# Minibinder variants against a bacterial carrier domain-containing protein

The starting design is a helical minibinder of 91 residues that rests helices 1 and 5 against its target, a bacterial carrier domain-containing protein. All structures and effects on binding described here are a prediction model's presumably reasonable guesses, and none has been measured.

Target sequence: MANDDIDTIQAWVVATCQDLGLSVDDDSDFFRAGGSSLTAVKLIARAEESFGEDALPPEDLFSNSAVREIAESIVRNRQQVDASPA

Starting design: SLTIPEQIRARIDYLLGRFAKAAGIPPGVERELKRKAAEVLSDPEEIKRKPTKELVEILMEELGFSDDHPNAVAARLFLRSLVREVKRLLA

This is the structural model for those sequences.
């Protein structure tokens, strides 16, 4: 159950980064794939639109930027099951 | 128990510490950034009154992050997170 959420969010991260112009897959790193601070702003904004305020904290993205780690950060920070953050 | 100013200082220390690590900022500069942020965020009524974006821009100016500074975009992200946390403490 928790793993289904992480795999879904990981797919979302890949798709979203590709939308932002990055050539990424499940094994990629956001910054190694050409992500920048400007692209990071956009990724964080998209994450907040989908998963709530502070769903992807900048301290997590800038410290642990592999696709899997980004997904883990989002899962960790959106953990209000079955409800949108108020 | 911690007072509101002490809680704000703890959030400043945490978030600017994480920013400094990410940006490679030396400890002496890090300490000055924290001190200046604490000064900017010293008036709860002003924090409640001003929009997040305005407070972030005040912090950028006081901390010395001009728009063309190499760390400006990252600094702005961390400062937005800080202001949001401080506003939640005051809510």

On binder helix 5, V73, A74, L77, F78 and S81 cover a largely nonpolar patch formed by target S37, V41, I44, P58 and F62. Binder R80, R84 and R88 form salt bridges along an acidic edge, made of the target's helical E48 and loop residues E53 and D54. From helix 1, binder L15, R18 and A22 meet target E59, F62 and S63.

Each variant is built on and compared with the incumbent, the best design so far. Substitutions always refer to the binder.

## Around target F62 and the acidic edge

A22→M lengthens a helix 1 alanine that lies against target F62. Computed binding goes down sharply, and the binder can no longer be placed with confidence. The space beside the aromatic ring may be too tight for methionine.

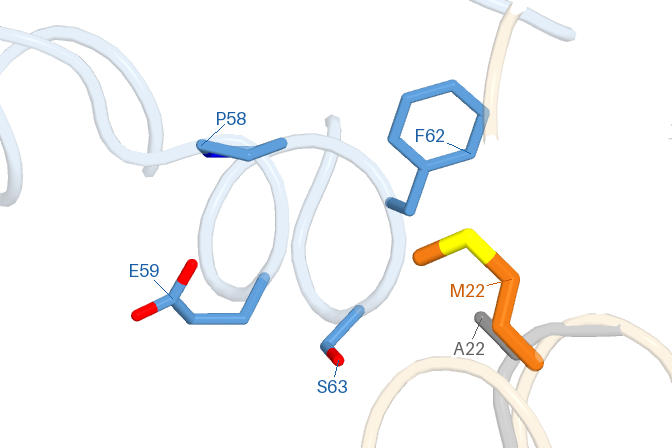
A22→M overlaid on the starting pose near target P58, E59, F62 and S63, with the old side chain gray, the new one orange and target residues blue. Throughout, dashed lines are the polar contacts of just the one model drawn; the description keeps to bonds found in a majority of the models.

Y14→R + A74→G + F78→L + S81→A alters both binding helices. Y14 grazes target E59, A74 touches target F62, F78 lies across target P58, E59 and F62, and S81 meets target P58. The modelled interface deteriorates greatly, leaving no reliable pose. A lost aromatic ring and a helix-loosening glycine are plausible causes, but the four effects cannot be separated.

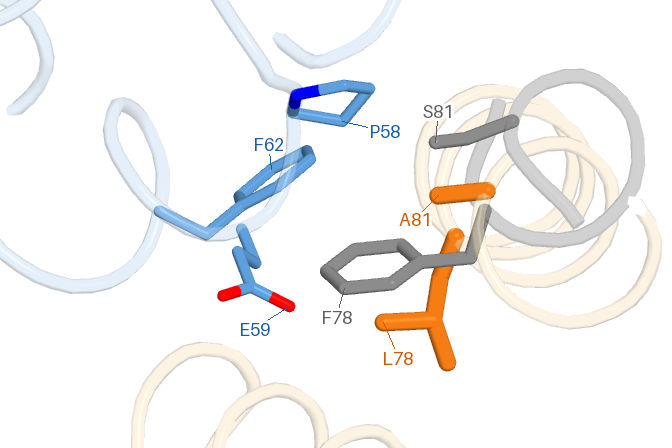
F78→L and S81→A beside target P58, E59 and F62.

R80→K keeps the positive charge of a residue that forms a salt bridge with target E48. It is predicted to be very harmful, and the binder's placement becomes uncertain. Charge alone seems insufficient: arginine's longer reach and broad hydrogen-bonding tip may be needed to engage the carboxylate.

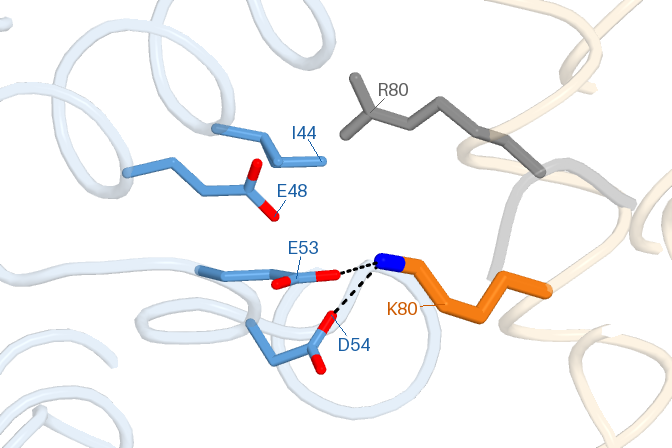
R80→K with target I44, E48, E53 and D54.

Y14→H puts a smaller ring where tyrosine only brushes target E59. Computed binding drops steeply, with no dependable pose. So faint a contact does not explain a loss this large.

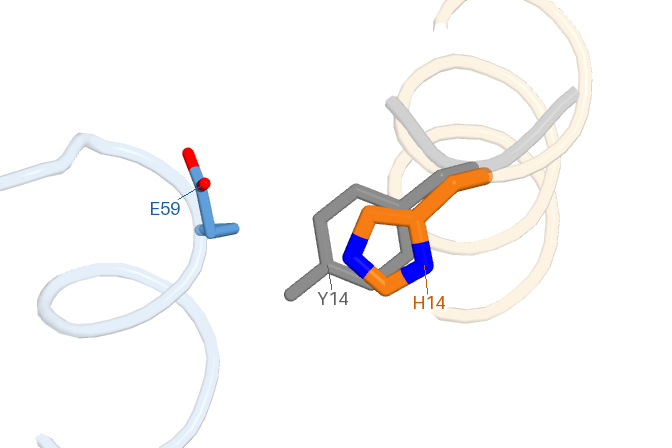
Y14→H overlaid on the starting pose beside target E59.

R88→P replaces an arginine near the end of helix 5 that pairs with target E53 and D54. The modelled interface deteriorates severely, and no arrangement is convincing. Proline removes the charge and also lacks a backbone amide hydrogen, so it may distort the end of the helix.

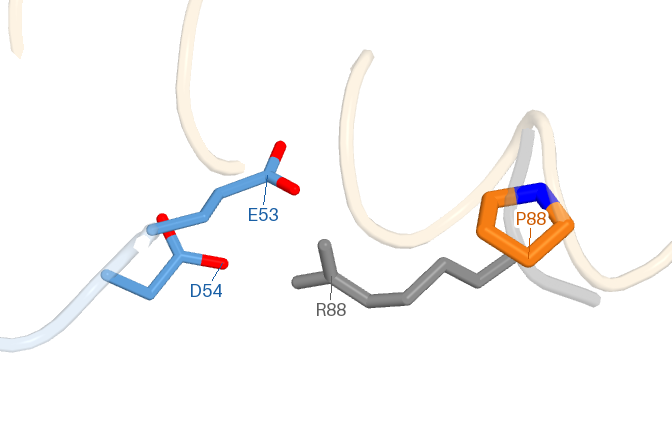
R88→P overlaid on the starting pose near target E53 and D54.

## Target E59 and the nonpolar patch

R18→V shortens a helix 1 residue that rests on target E59 and hydrogen-bonds to target S63. The modelled interface improves, and this variant becomes the incumbent. V18 keeps the E59 contact but gives up the hydrogen bond. Target E59 gains a salt bridge from binder R11 and a hydrogen bond from binder S81, while binder A74 loses touch with target F62. The compact side chain may let its neighbours settle more favorably around E59.

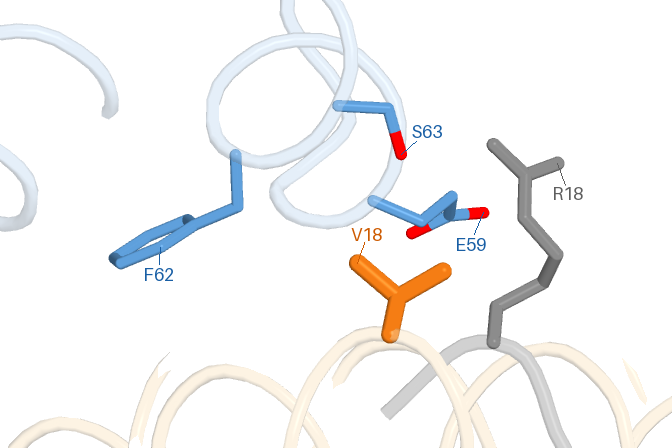
R18→V with target E59, F62 and S63.

A22→G + L77→V + R80→E + S81→T is made with V18 in place. A22 touches target F62, L77 covers target V41, I44 and P58, R80 pairs with target E48, and S81 meets target P58 and E59. The set is predicted to be highly harmful and yields no trustworthy pose. Repulsion between binder E80 and target E48 is one suspect, and reduced packing is another.

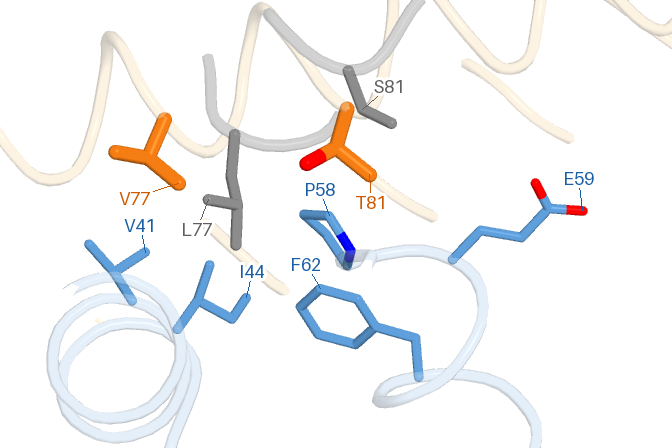
L77→V and S81→T among target V41, I44, P58, E59 and F62.

In L15→V + L77→I + F78→D + E85→Q, the outgoing L15 touches target E59, L77 and F78 cover the nonpolar patch, and E85 has no consistent partner. Computed binding goes far down, and the pose is unresolved. Aspartate at position 78 probably contributes, since it would bury a negative charge beside target E59, though no variant isolates it.

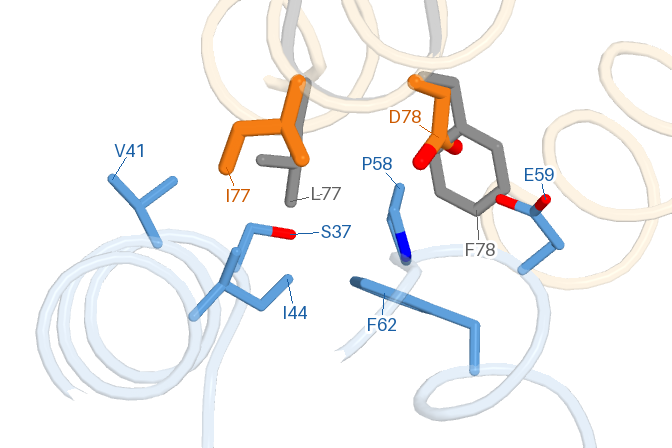
L77→I and F78→D overlaid on the incumbent's pose near target V41, I44, P58, E59 and F62.

L77→V alone trims the leucine that spans target V41, I44 and P58. The modelled interface deteriorates badly, and the binder has no clear seat. With only alanine at nearby binder position 74, valine may leave too much of the patch uncovered.

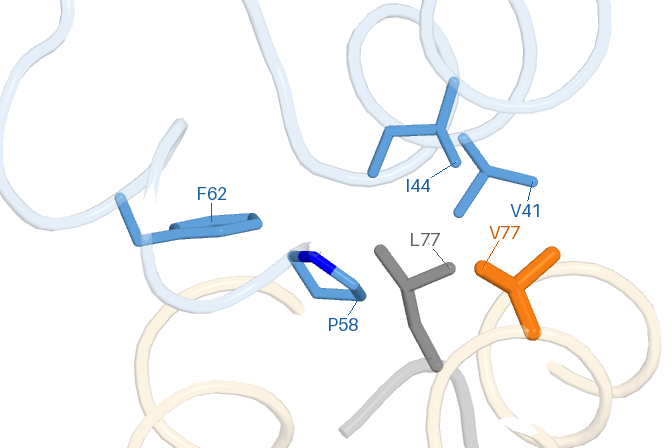
L77→V facing target V41, I44, P58 and F62.

S81→Y enlarges a serine that sits against target P58 and hydrogen-bonds to target E59. A large fall in computed binding follows, without a credible pose. Tyrosine is probably too bulky here, and its hydroxyl too distant to reproduce the bond.

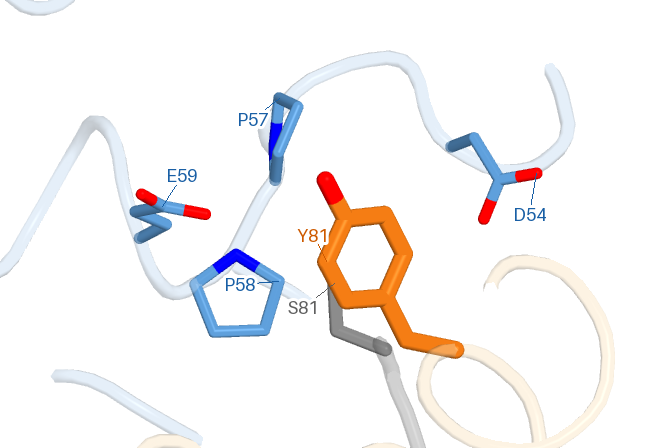
S81→Y near target D54, P57, P58 and E59.

L15→Y brings an aromatic ring to a helix 1 position that leans on target E59. This is predicted to be strongly harmful, leaving the docking uncertain. The ring may crowd the space between the binder's helices and the target.

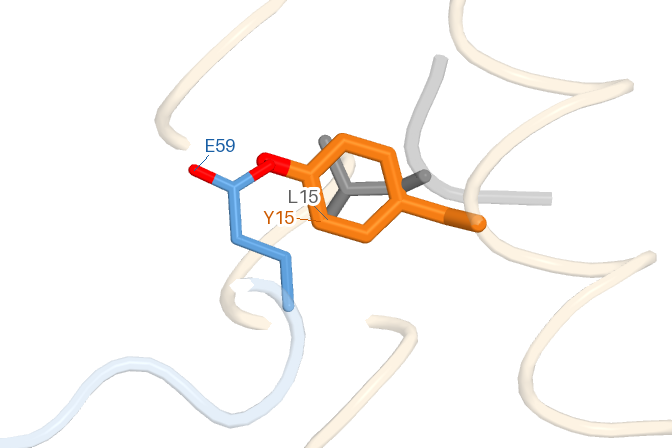
L15→Y beside target E59.

## The target's D54 loop and the length of helix 5

E85→K reverses the charge of a helix 5 residue that has no stable contact in the incumbent and lies near target D54 in the starting design. Computed binding goes up greatly, and the variant, carrying V18 and K85, is the new incumbent. K85 forms salt bridges with target D54 and E59, while those from binder R84 to D54 and binder R11 to E59 disappear. The gain likely comes from replacing an acid with a base between acidic target residues.

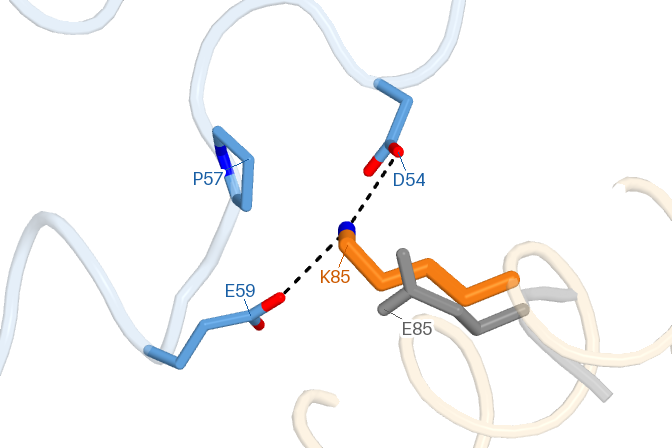
E85→K with target D54, P57 and E59.

L15→I + E61→K + A74→L + L77→V spans three helices. L15 contacts target E59, E61 on helix 4 has no regular target partner, A74 skims target S37, and L77 covers target V41, I44 and P58. The combination is predicted to be helpful, and all four substitutions pass into the incumbent.

I15 still touches target E59, and K61 makes no lasting contact. L74 now reaches target S37 and F62, while V77 keeps target V41 and P58 but loses I44. Elsewhere, binder Y14 hydrogen-bonds to target S63, binder V18 meets target F62, and binder V73 moves from target S37 and L38 to V41. Since L77→V alone is very harmful in an earlier background, context evidently matters. Extra bulk at position 74 may compensate, although K85 or the other substitutions could also be responsible.

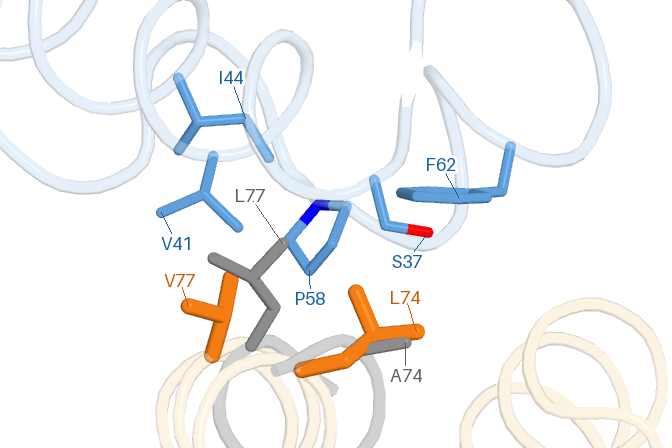
L77→V and A74→L against target S37, V41, I44, P58 and F62.

## Packing around target V41 and P58, and the charged rim

I15→K + A22→W + V73→M + F78→H replaces residues that touch target E59, F62 and V41 respectively, along with the ring spanning target P58, E59 and F62. The modelled interface deteriorates markedly.

Several new contacts nevertheless appear. K15 forms a salt bridge with target E59, W22 adds target F31 and a hydrogen bond to S37, and M73 adds target L38. However, H78 retains only target P58, and binder S81 and K85 trade their bonds with target E59 for hydrogen bonds to target D54 and N77, respectively. Gains at the periphery apparently cannot offset losses at the centre.

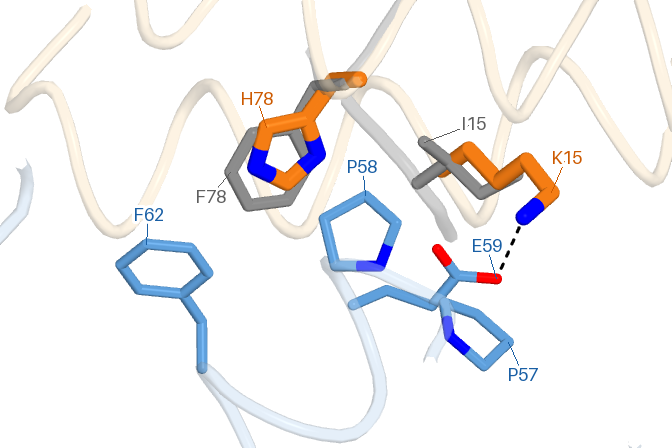
F78→H and I15→K around target P57, P58, E59 and F62.

V77→Y places a large ring where valine meets target V41 and P58. Computed binding is essentially unchanged, and the incumbent keeps V77. Y77 touches target V41 and I44, so gaining I44 may balance losing P58.

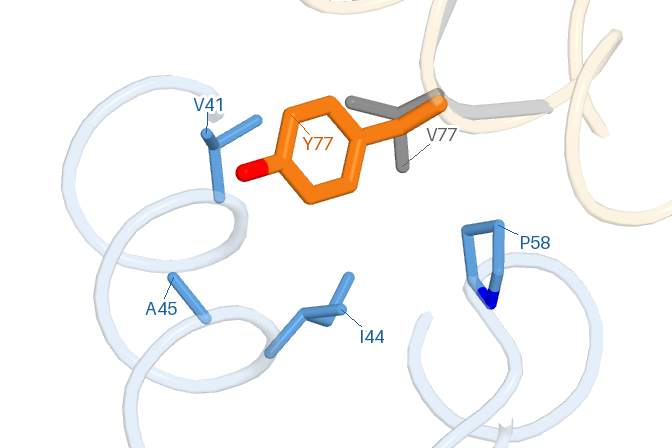
V77→Y near target V41, I44, A45 and P58.

L74→M + F78→L + R84→H + R88→Y changes both packing and charge. L74 touches target S37 and F62, F78 covers target P58, E59 and F62, R84 pairs with target E48 and E53, and R88 pairs with target D54. Computed binding falls heavily, and the pose shifts.

M74 keeps only target F62, while L78 retains the phenylalanine's partners. H84 hydrogen-bonds to target D54, Y88 finds no stable contact, and binder K85 loses its salt bridges. The loss of charge pairing along the acidic edge is a likely cause, but no single substitution can be blamed.

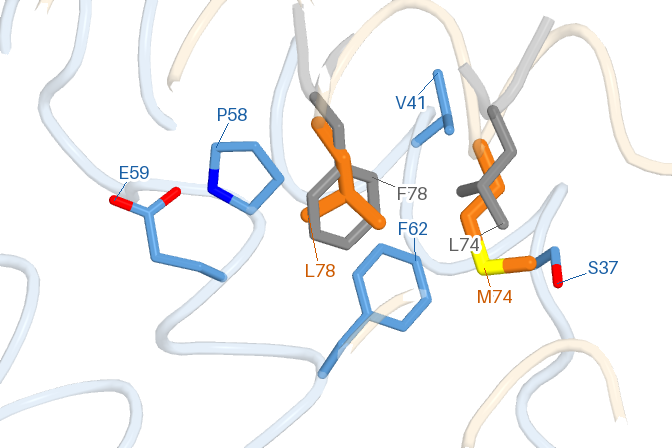
F78→L and L74→M with target S37, V41, P58, E59 and F62.

R88→E reverses the charge of the arginine paired with target D54. It is predicted to be harmless but brings no clear gain, so R88 stays. E88 lies close to the like-charged D54, perhaps exposed enough for water to screen the repulsion. This suggests that proline's earlier cost has more to do with the backbone than with charge, although the backgrounds differ.

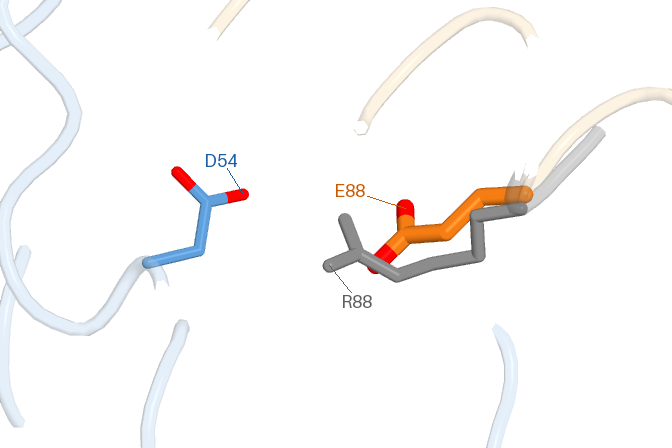
R88→E beside target D54.

## The whole interface

The best design overall is the incumbent carrying L15→I + R18→V + E61→K + A74→L + L77→V + E85→K. Its computed binding is far better than that of the starting design, and its interface is predicted with confidence.

Final design: SLTIPEQIRARIDYILGVFAKAAGIPPGVERELKRKAAEVLSDPEEIKRKPTKELVEILMKELGFSDDHPNAVLARVFLRSLVRKVKRLLA

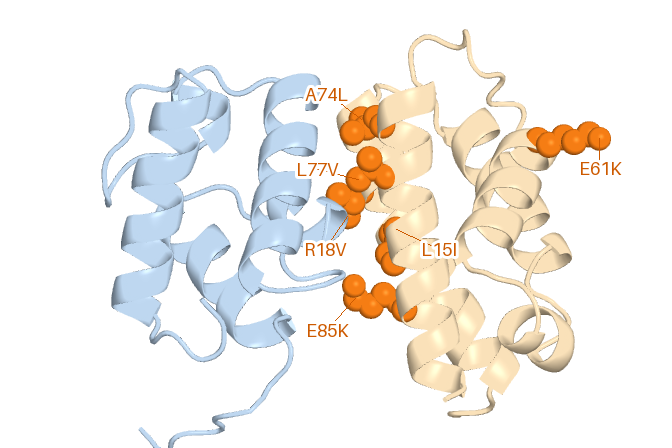
The final complex, with the target pale blue, the binder pale orange and side chains that differ from the start as orange spheres.

The predictions favor a nonpolar centre over target V41, P58 and F62, built from binder F78, L74, V77 and V73. Every variant that replaces F78 fares much worse, though always with other substitutions present. Position 77 depends on its surroundings, preferring leucine to valine in an earlier background and accepting valine or tyrosine in the final one.

Around that centre, the predictions favor positive charge facing target E48, E53, D54 and E59. Lysine at binder position 85 and arginine at 80 have the most direct support, R84 appears useful, and position 88 tolerates either charge. Elsewhere on the binder, compact or aliphatic side chains are preferred: leucine or isoleucine at 15, valine at 18, alanine at 22 and a hydrogen-bonding serine at 81. The changes to avoid, on these predictions, are added bulk at 15, 22 or 81, histidine in place of Y14, lysine at 80, glutamate at 85 and proline at 88.